The target is a helix-turn-helix domain-containing protein from Mycobacteriaceae.

Target sequence: MTERHGCNSPDDSDLLTVQEAATTLRVTDRTVQRYIQQGHLKGVRLPGGRLLRVRRADVEALAKAVAL

Starting antibody Fv, heavy chain then light chain, each numbered sequentially: VH: QVQLVQSGAEVKKPGASVKVSCKASGYDVDVSALSWVRQAPGQGIEWMGWISFASGGANYAQKVQGRVTMTTDRSTSTAYMDLRSLRSDDTAVYYCARVILEILSDGNLSHSLDVWGQGTTVTVSS VL: DVVMTQSPLSLPVTLGQPASISCRSSQSLLHGDGNTYLNWFQQRPGQSPRRLIYKASNRASGVPDRFSGSGSGTDFTLKISRVEAEDVGFYYCMQNIQLPLTFGGGTKVEIK

Predicted starting complex, target first:
Amino acid sequence: MTERHGCNSPDDSDLLTVQEAATTLRVTDRTVQRYIQQGHLKGVRLPGGRLLRVRRADVEALAKAVAL
Amino acid sequence: QVQLVQSGAEVKKPGASVKVSCKASGYDVDVSALSWVRQAPGQGIEWMGWISFASGGANYAQKVQGRVTMTTDRSTSTAYMDLRSLRSDDTAVYYCARVILEILSDGNLSHSLDVWGQGTTVTVSS
Amino acid sequence: DVVMTQSPLSLPVTLGQPASISCRSSQSLLHGDGNTYLNWFQQRPGQSPRRLIYKASNRASGVPDRFSGSGSGTDFTLKISRVEAEDVGFYYCMQNIQLPLTFGGGTKVEIK
Repeated sequence: MTERHGCNSPDDSDLLTVQEAATTLRVTDRTVQRYIQQGHLKGVRLPGGRLLRVRRADVEALAKAVAL
Repeated sequence: QVQLVQSGAEVKKPGASVKVSCKASGYDVDVSALSWVRQAPGQGIEWMGWISFASGGANYAQKVQGRVTMTTDRSTSTAYMDLRSLRSDDTAVYYCARVILEILSDGNLSHSLDVWGQGTTVTVSS
Repeated sequence: DVVMTQSPLSLPVTLGQPASISCRSSQSLLHGDGNTYLNWFQQRPGQSPRRLIYKASNRASGVPDRFSGSGSGTDFTLKISRVEAEDVGFYYCMQNIQLPLTFGGGTKVEIK
């Protein structure tokens, strides 16, 4: 069975990397980080404080907001 | 019909706090954002910051940083602006305005303010 | 921060005559996409502001065609081709090329 087990947590399945968010929004990683600084997206730090994530729902909401 | 309906006028003493509400309706509020601005008597308009209903993220103007907190309640489609440690020069009409976002070619997001609330007068006097 | 400067502060006008309001920005509002990120708002007495013009020259929905915006770079003009009584109030320019959003100091239009 090649099933992934690291995504059992709802937080893991609900979170995107900066790179994934950038792909979804068709912008750069640096731009996603700027969106977090500006409050357009809310950054989530994983344990250890170095890895930055954003909620999938928030990225999708921003994509919908700007598509209009 | 897009509407932003704000809470009523407030009279406060210096040092107090005020919390202004802005209830949004008539559009997909959950994916949207609001800006707060204020207009002191006989003066121009000053941007205070903005908040996203979607993310709960906020950004504040430097002049009010540390004294302002913006929040949302998605269940009631209502945004709040809480201004603390009031001074007489905080006397103003406070407006919420709907933010329309556009991603620019360099990735920056522009904020357009297309619909405004009716305003909330806050008077700070001793 | 982008500084926005309006002139005049007060503009007495005659009904039926043209009026012109100037706005200047401390840096270019022309973006690499070819658009100019300058807005005009009208605030009638006792009312909240309403948007008149966006992207320097586009009228917002429901705005009469007697209102027109022009300019690019750092110098902008709002024109009212024939002033009506309902045009009395304050007018503000605003830049939205970057945060913080910044407004001009306003121009009061009043009937002579």

Every structure and every outcome described here is a model's computed view of the interface, not a laboratory measurement.

The first design paired two heavy-chain substitutions in CDR-H3, L101D and L109F. With L101D/L109F, binding was predicted to be weaker than for the parent sequence, which was kept. In the parent, heavy-chain L109 packed against the target's Y35, at the end of a helix, and H40, in the loop that follows. Heavy-chain L101 made only light contact with the target's H40, L62, A65 and V66. Neither replacement was placed with confidence. A charged aspartate probably suits that largely nonpolar patch poorly, but the pair was tested together, so the loss cannot be assigned to either change.

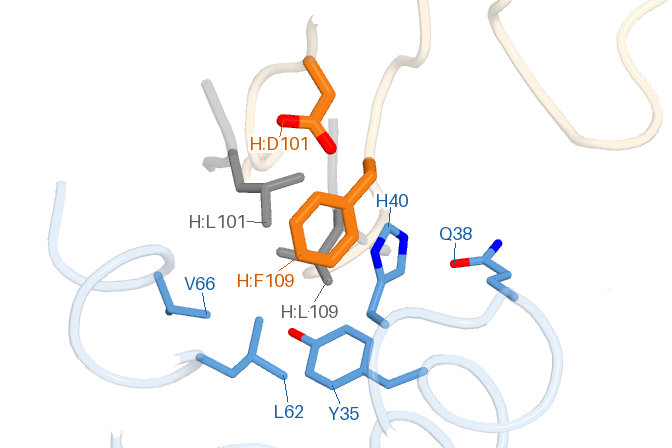
Close-up of heavy-chain L109F and L101D, with the old side chains in gray, the new ones in orange and the target's Y35, Q38, H40, L62 and V66 in blue. Only one of the repeated predictions is pictured each time, with dashes for its possible hydrogen bonds; the discussion ignores those that don't recur across predictions.

The next design changed G107 and H111, also in heavy-chain CDR-H3, to give G107W/H111Q. These substitutions were predicted to weaken affinity for the target, and the parent sequence stayed as it was. Heavy-chain G107 had offered a backbone hydrogen bond to the target's Y35, while H111 had both hydrogen-bonded to and packed against the target's H40. The model could not settle either new side chain. Tryptophan's bulk may be hard to fit where glycine had been, though the H111Q change could have contributed as well.

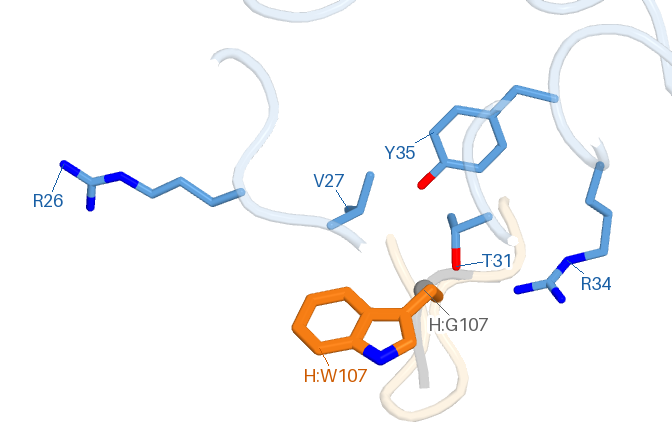
Close-up of heavy-chain G107W with the target's R26, V27, T31, R34 and Y35.

A54T, in heavy-chain CDR-H2, was then combined with I103A, in CDR-H3. In the A54T/I103A variant, the predicted interaction with the target was preserved, at about the parent's level, and the parent sequence was retained. T54 packed against the target's helical residues D58 and A61, which A54 had only grazed. At the other site, I103 had packed on the target's V66, and the smaller alanine kept just a trace of that contact. Heavy-chain S55 also lost its packing on D58. A gain at 54 may have offset a loss at 103, but the pair cannot show this.

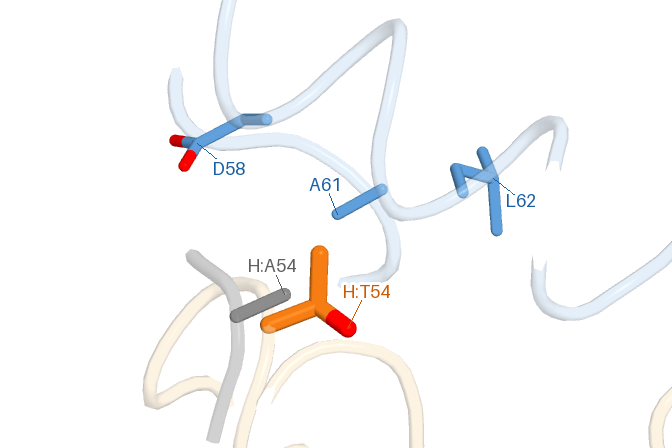
Close-up of heavy-chain A54T with the target's D58, A61 and L62.

Two more CDR-H2 positions came next, as S55K/A58L in the heavy chain. With these substitutions, binding was expected to be weaker than for the parent sequence, which was carried on unchanged. Heavy-chain S55 had packed on the target's L41 and D58, and A58 had lightly touched the target's G39. Neither the lysine nor the leucine was given a reliable position. K55 could in principle have attracted the acidic D58, but no such contact was modelled with confidence, and the contacts do not reveal which substitution did the harm.

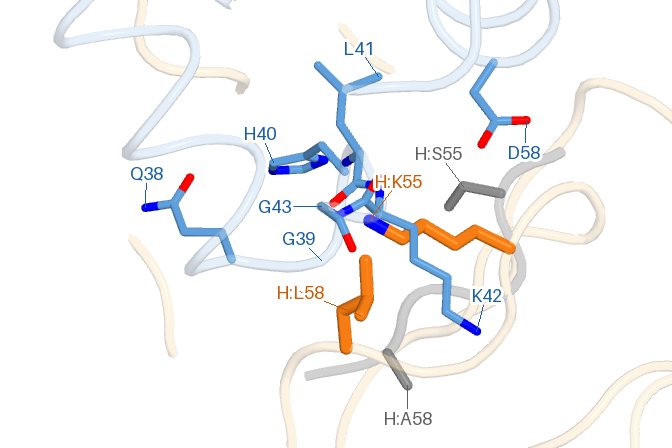
Close-up of heavy-chain S55K and A58L, laid onto the earlier design's pose, with the target's Q38, G39, H40, L41, K42, G43 and D58.

The following design joined heavy-chain A54Y, in CDR-H2, to light-chain H31D, in CDR-L1. A54Y/H31D was predicted to improve affinity for the target, and it became the new parent sequence. Where A54 had barely reached the target's D58 and A61, Y54 packed on A61 and L62. A large aromatic ring plausibly covers this nonpolar helix surface better than a methyl group can. Heavy-chain H111 lost its packing on the target's H40. Light-chain residue 31 had no steady target contact before or after, so its share in the result is unknown.

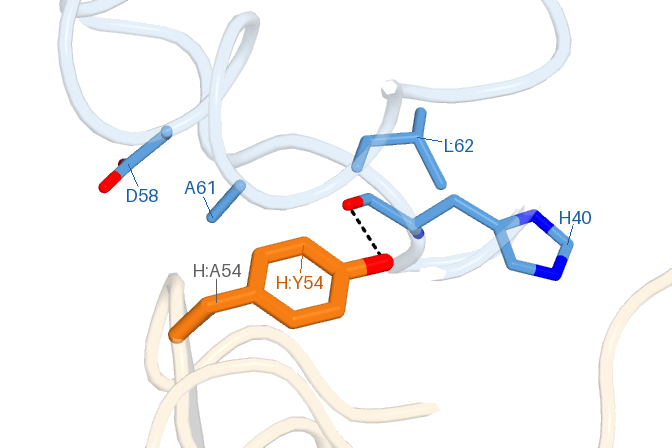
Close-up of heavy-chain A54Y with the target's H40, D58, A61 and L62.

Heavy-chain L109 was revisited with a single substitution, L109S. In the L109S variant, the predicted interaction with the target was greatly weakened, and the parent sequence was kept. The leucine had packed on the target's Y35 and H40, whereas the serine had no dependable placement. Serine is small and polar, so it probably could not replace the nonpolar surface that leucine had supplied. Here the large predicted loss belongs to one position alone.

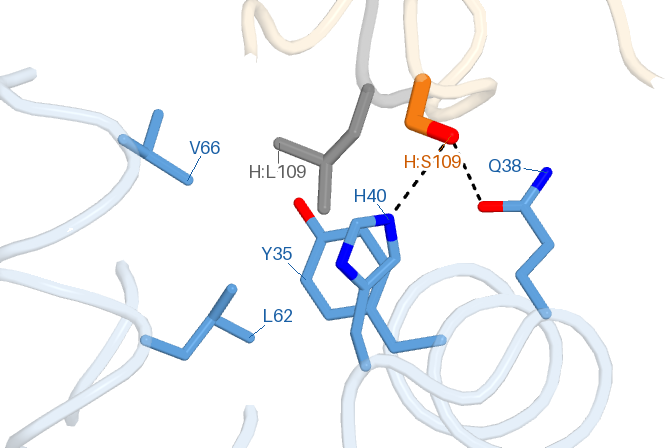
Close-up of heavy-chain L109S with the target's Y35, Q38, H40, L62 and V66.

I103M was another single substitution in heavy-chain CDR-H3. With I103M, binding was predicted to be stronger than for the parent sequence, so methionine was carried forward. I103 had packed on the target's V66; M103 held that contact and added V27, in a loop. The longer nonpolar side chain likely bridges the two valines. Elsewhere, heavy-chain N59 gained a hydrogen bond to the backbone of the target's Q37 and L101 now packed on H40, while D106 lost its backbone hydrogen bond to R34.

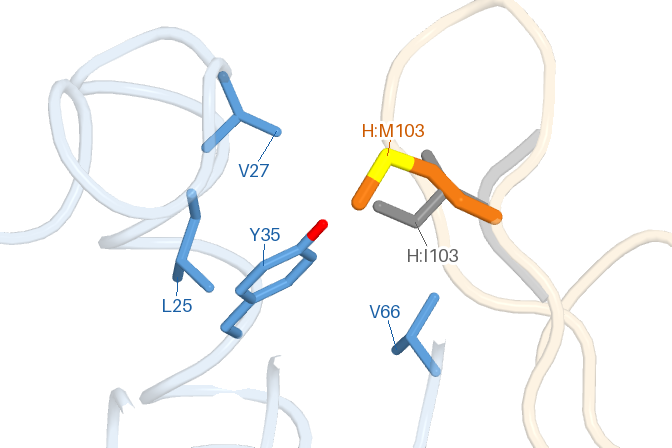
Close-up of heavy-chain I103M with the target's L25, V27, Y35 and V66.

Then came S55H, in heavy-chain CDR-H2, together with G107W, in CDR-H3. S55H/G107W was predicted to weaken affinity for the target, and the parent sequence was unchanged. H55 appeared well engaged: it hydrogen-bonded to the backbone of the target's G39 and H40 and packed on H40, L41, K42 and D58. W107 packed on V27, T28 and T31 and kept the backbone hydrogen bond to Y35. Heavy-chain N59 lost its bond to the backbone of Q37, but these contacts, mostly gains, do not account for the poorer result.

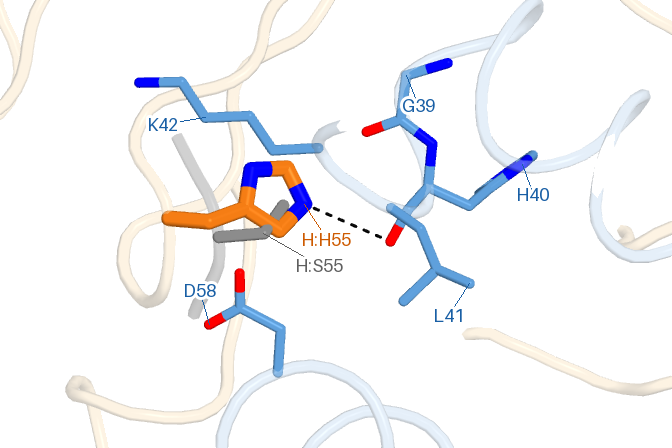
Close-up of heavy-chain S55H with the target's G39, H40, L41, K42 and D58.

G57L, in heavy-chain CDR-H2, was tried with M103E, in CDR-H3. In the G57L/M103E variant, the predicted interaction with the target was weakened, and the parent sequence remained in place. L57 packed on the target's G39 and K42, where G57 had scarcely made contact. E103, however, only brushed V27 and Y35, in place of the methionine's packing on V27 and V66. Heavy-chain W50 and Y54 also lost hydrogen bonds to the backbone of Q38 and H40, respectively, and S55 no longer packed on D58, although S55 and N59 gained backbone-directed bonds to G39 and Q38. A negative charge probably suits the two valines badly, but G57L was changed at the same time.

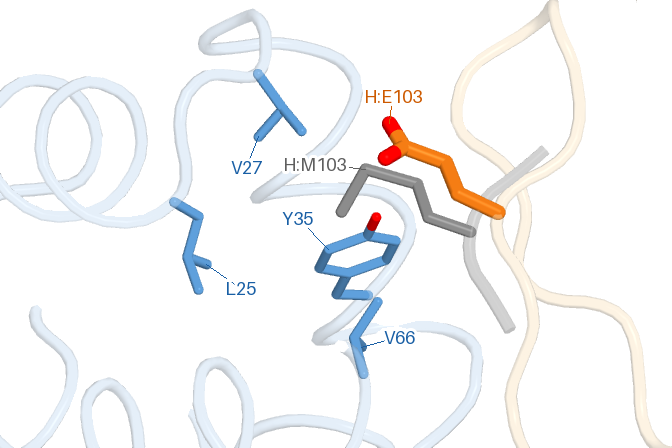
Close-up of heavy-chain M103E with the target's L25, V27, Y35 and V66.

Heavy-chain G107 was next replaced on its own, by proline. With G107P, binding was predicted to be much weaker than for the parent sequence, which was retained. P107 packed on the target's T31 and still made the backbone hydrogen bond to Y35. The losses lay around it: N59's bond to the backbone of Q37, M103's packing on V27 and H111's hydrogen bond to H40. Proline is far more rigid than glycine, which may have disturbed how the loop sits.

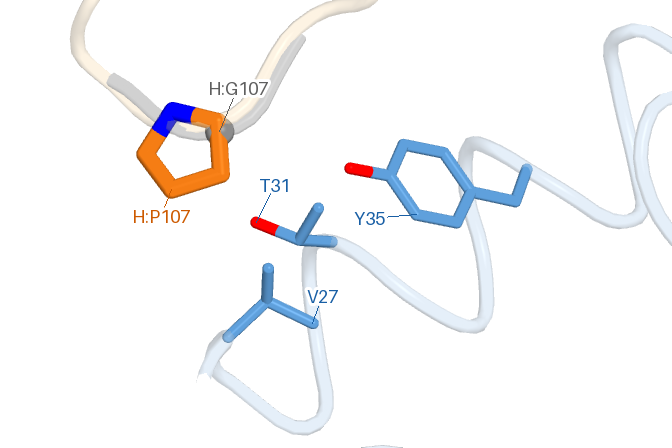
Close-up of heavy-chain G107P with the target's V27, T31 and Y35.

The light chain was tested alone with N35E, in CDR-L1. N35E was predicted to leave affinity for the target much as it was, and the parent sequence was not updated. Neither the asparagine nor the glutamate had a steady contact with the target. That distance offers a simple explanation for why even an added negative charge made little predicted difference.

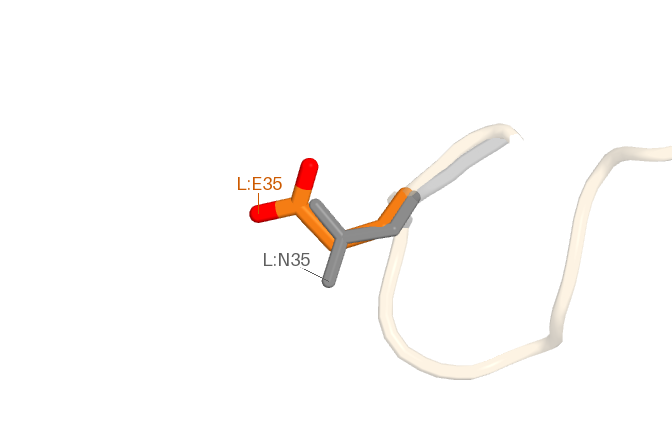
Close-up of light-chain N35E, with no target residue close enough to be drawn.

V31M, in heavy-chain CDR-H1, was paired with L101H, in CDR-H3. In the V31M/L101H variant, the predicted interaction with the target was weakened, and the parent sequence was kept. M31 packed on the target's A61 and K64, improving on the valine's slight contact with A61, K64 and A65. L101 had packed on H40, but H101 only skimmed H40 and V66. Heavy-chain Y54 exchanged its hydrogen bond to the backbone of H40 for packing on A65, and S55 gained bonds to the backbone of G39 and H40. The weaker contact at 101 may have mattered most, though the pair leaves that open.

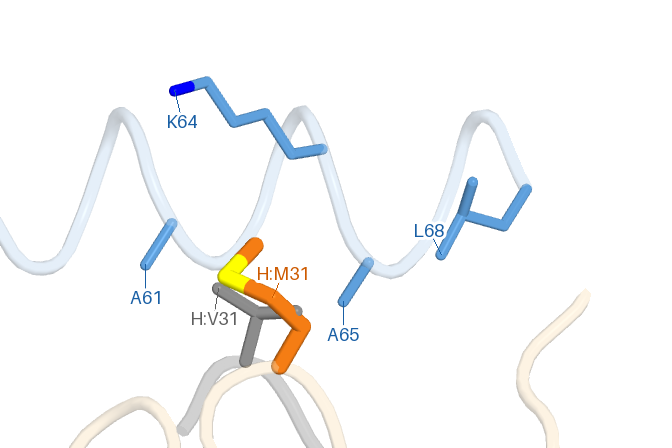
Close-up of heavy-chain V31M with the target's A61, K64, A65 and L68.

Another single substitution at heavy-chain position 107 was G107S. With G107S, binding was predicted to be about equal to that of the parent sequence, which was not replaced. S107 packed on the target's T31 and preserved the backbone hydrogen bond to Y35. Around it, S55 gained a bond to the backbone of G39 and packing on L41 but lost D58; D106 regained its backbone bond to R34; and Y54 and N59 lost their bonds to the backbone of H40 and Q37. Serine is small, which may be why it was tolerated here.

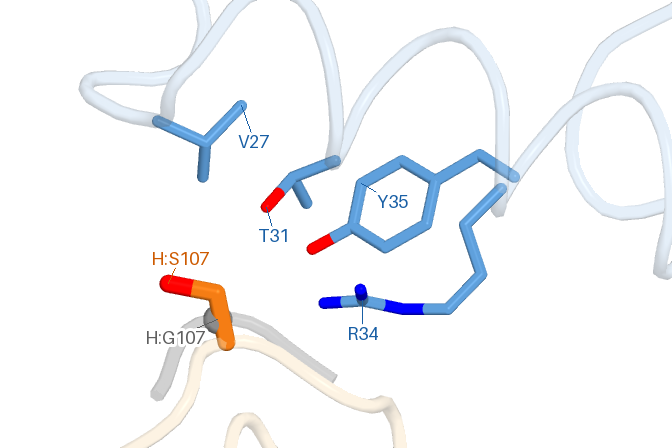
Close-up of heavy-chain G107S with the target's V27, T31, R34 and Y35.

Heavy-chain L101 was then examined by itself, as L101V. This substitution was predicted to weaken affinity for the target, so leucine stayed in the parent sequence. L101 had packed on the target's H40; V101 made only faint contact with A65 and V66. Heavy-chain Y54 also lost its hydrogen bond to the backbone of H40. Valine is nonpolar too, but it is shorter, and probably could not fill the same space.

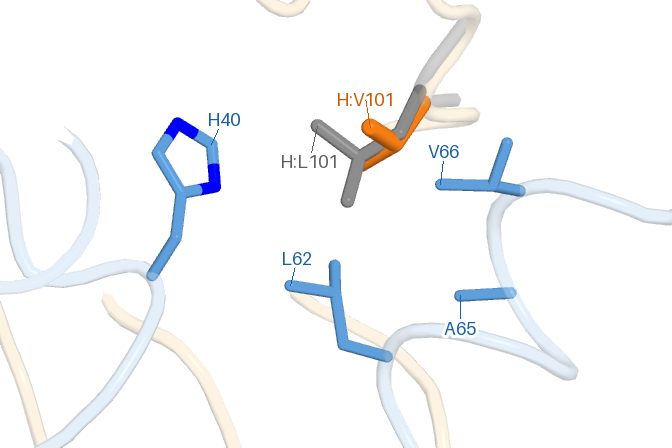
Close-up of heavy-chain L101V with the target's H40, L62, A65 and V66.

M103D put an acidic residue at heavy-chain position 103 with no accompanying change. In the M103D variant, the predicted interaction with the target was weakened, and the parent sequence kept its methionine. M103 had packed on the target's V27 and V66, while D103 was left with a marginal contact to V66. A short, charged side chain is likely a poor partner for two valines.

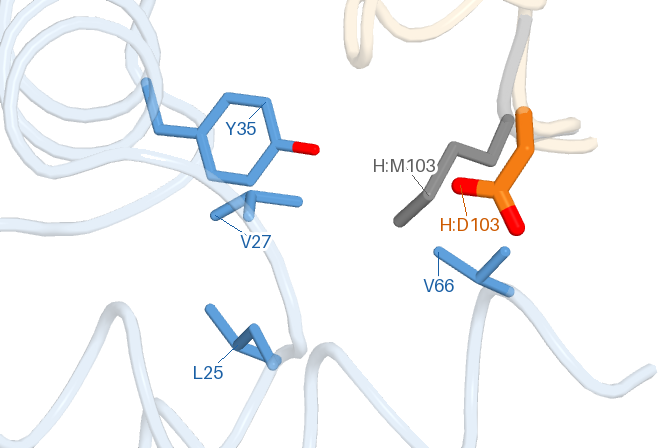
Close-up of heavy-chain M103D with the target's L25, V27, Y35 and V66.

The next design combined D30T, in heavy-chain CDR-H1, with S52N, in CDR-H2. With D30T/S52N, binding was predicted to be stronger than for the parent sequence, and both substitutions were carried forward. S52 had made only passing contact with the target's G39, whereas N52 formed a hydrogen bond to its backbone. The longer, polar asparagine may therefore explain the gain. Residue 30 had no steady target contact in either form, but D30T was never tested separately, so its contribution cannot be excluded.

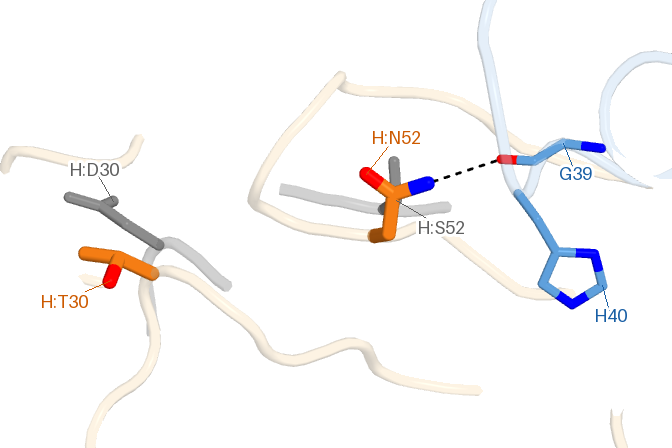
Close-up of heavy-chain S52N and D30T with the target's G39 and H40.

The last design carried one light-chain substitution in CDR-L1, D33N. It was predicted to leave affinity for the target essentially unchanged, and the parent sequence stood. Neither the aspartate nor the asparagine had a steady contact with the target, which fits the small effect of removing the charge.

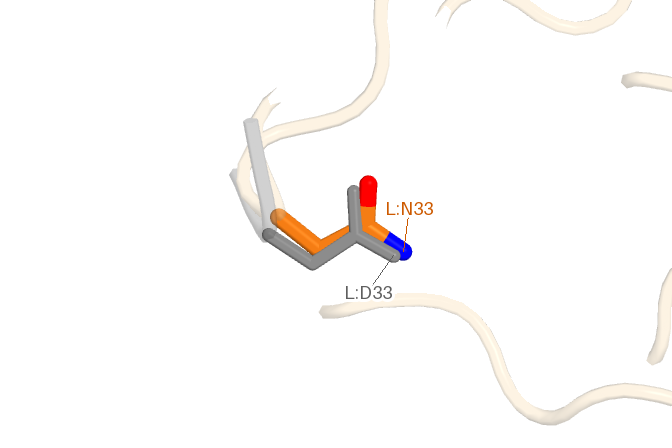
Close-up of light-chain D33N, with no target residue close enough to be drawn.

The best design overall was therefore the one that added D30T/S52N to the earlier A54Y/H31D and I103M. It was predicted to bind far better than the starting antibody, with moderate confidence in its modelled interface.

Final antibody Fv, heavy chain then light chain: VH: QVQLVQSGAEVKKPGASVKVSCKASGYDVTVSALSWVRQAPGQGIEWMGWINFYSGGANYAQKVQGRVTMTTDRSTSTAYMDLRSLRSDDTAVYYCARVILEMLSDGNLSHSLDVWGQGTTVTVSS VL: DVVMTQSPLSLPVTLGQPASISCRSSQSLLDGDGNTYLNWFQQRPGQSPRRLIYKASNRASGVPDRFSGSGSGTDFTLKISRVEAEDVGFYYCMQNIQLPLTFGGGTKVEIK

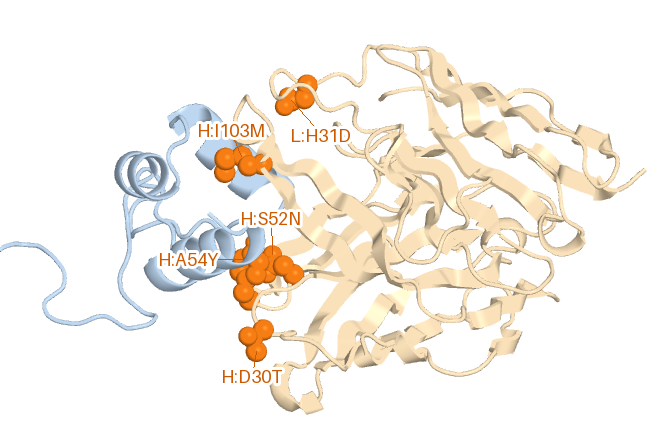
The whole final complex, with the target in pale blue, the binder in pale orange and the side chains that differ from the start as orange spheres.

Taken together, the predictions favor a binder that reaches this target mainly through heavy-chain CDR-H2 and CDR-H3. In CDR-H3, position 109 needs leucine or something equally nonpolar and well sized for the target's Y35, H40 and V66; serine there was the clearest mistake to avoid. Position 101 also favored leucine over the shorter valine. Position 103 favored a long, flexible nonpolar side chain that reaches V27 and V66, and aspartate alone was enough to weaken the prediction. Position 107 should stay small: glycine and serine were comparable, proline was strongly disfavored, and tryptophan appeared only in weaker pairs.

In CDR-H2, a large aromatic residue at 54 looks well matched to A61 and L62, and asparagine at 52 to the exposed backbone of G39, although each arrived with a second substitution. Lysine and histidine at 55 both fell in weaker pairs, so keeping serine is the cautious choice. W50, N59 and N108 were never varied; their contacts with the Q37–H40 stretch and R34 are reasons to preserve them, not proof of their importance. The CDR-L1 positions tested alone, 33 and 35, had little predicted influence, so changes there are unlikely to repay much effort.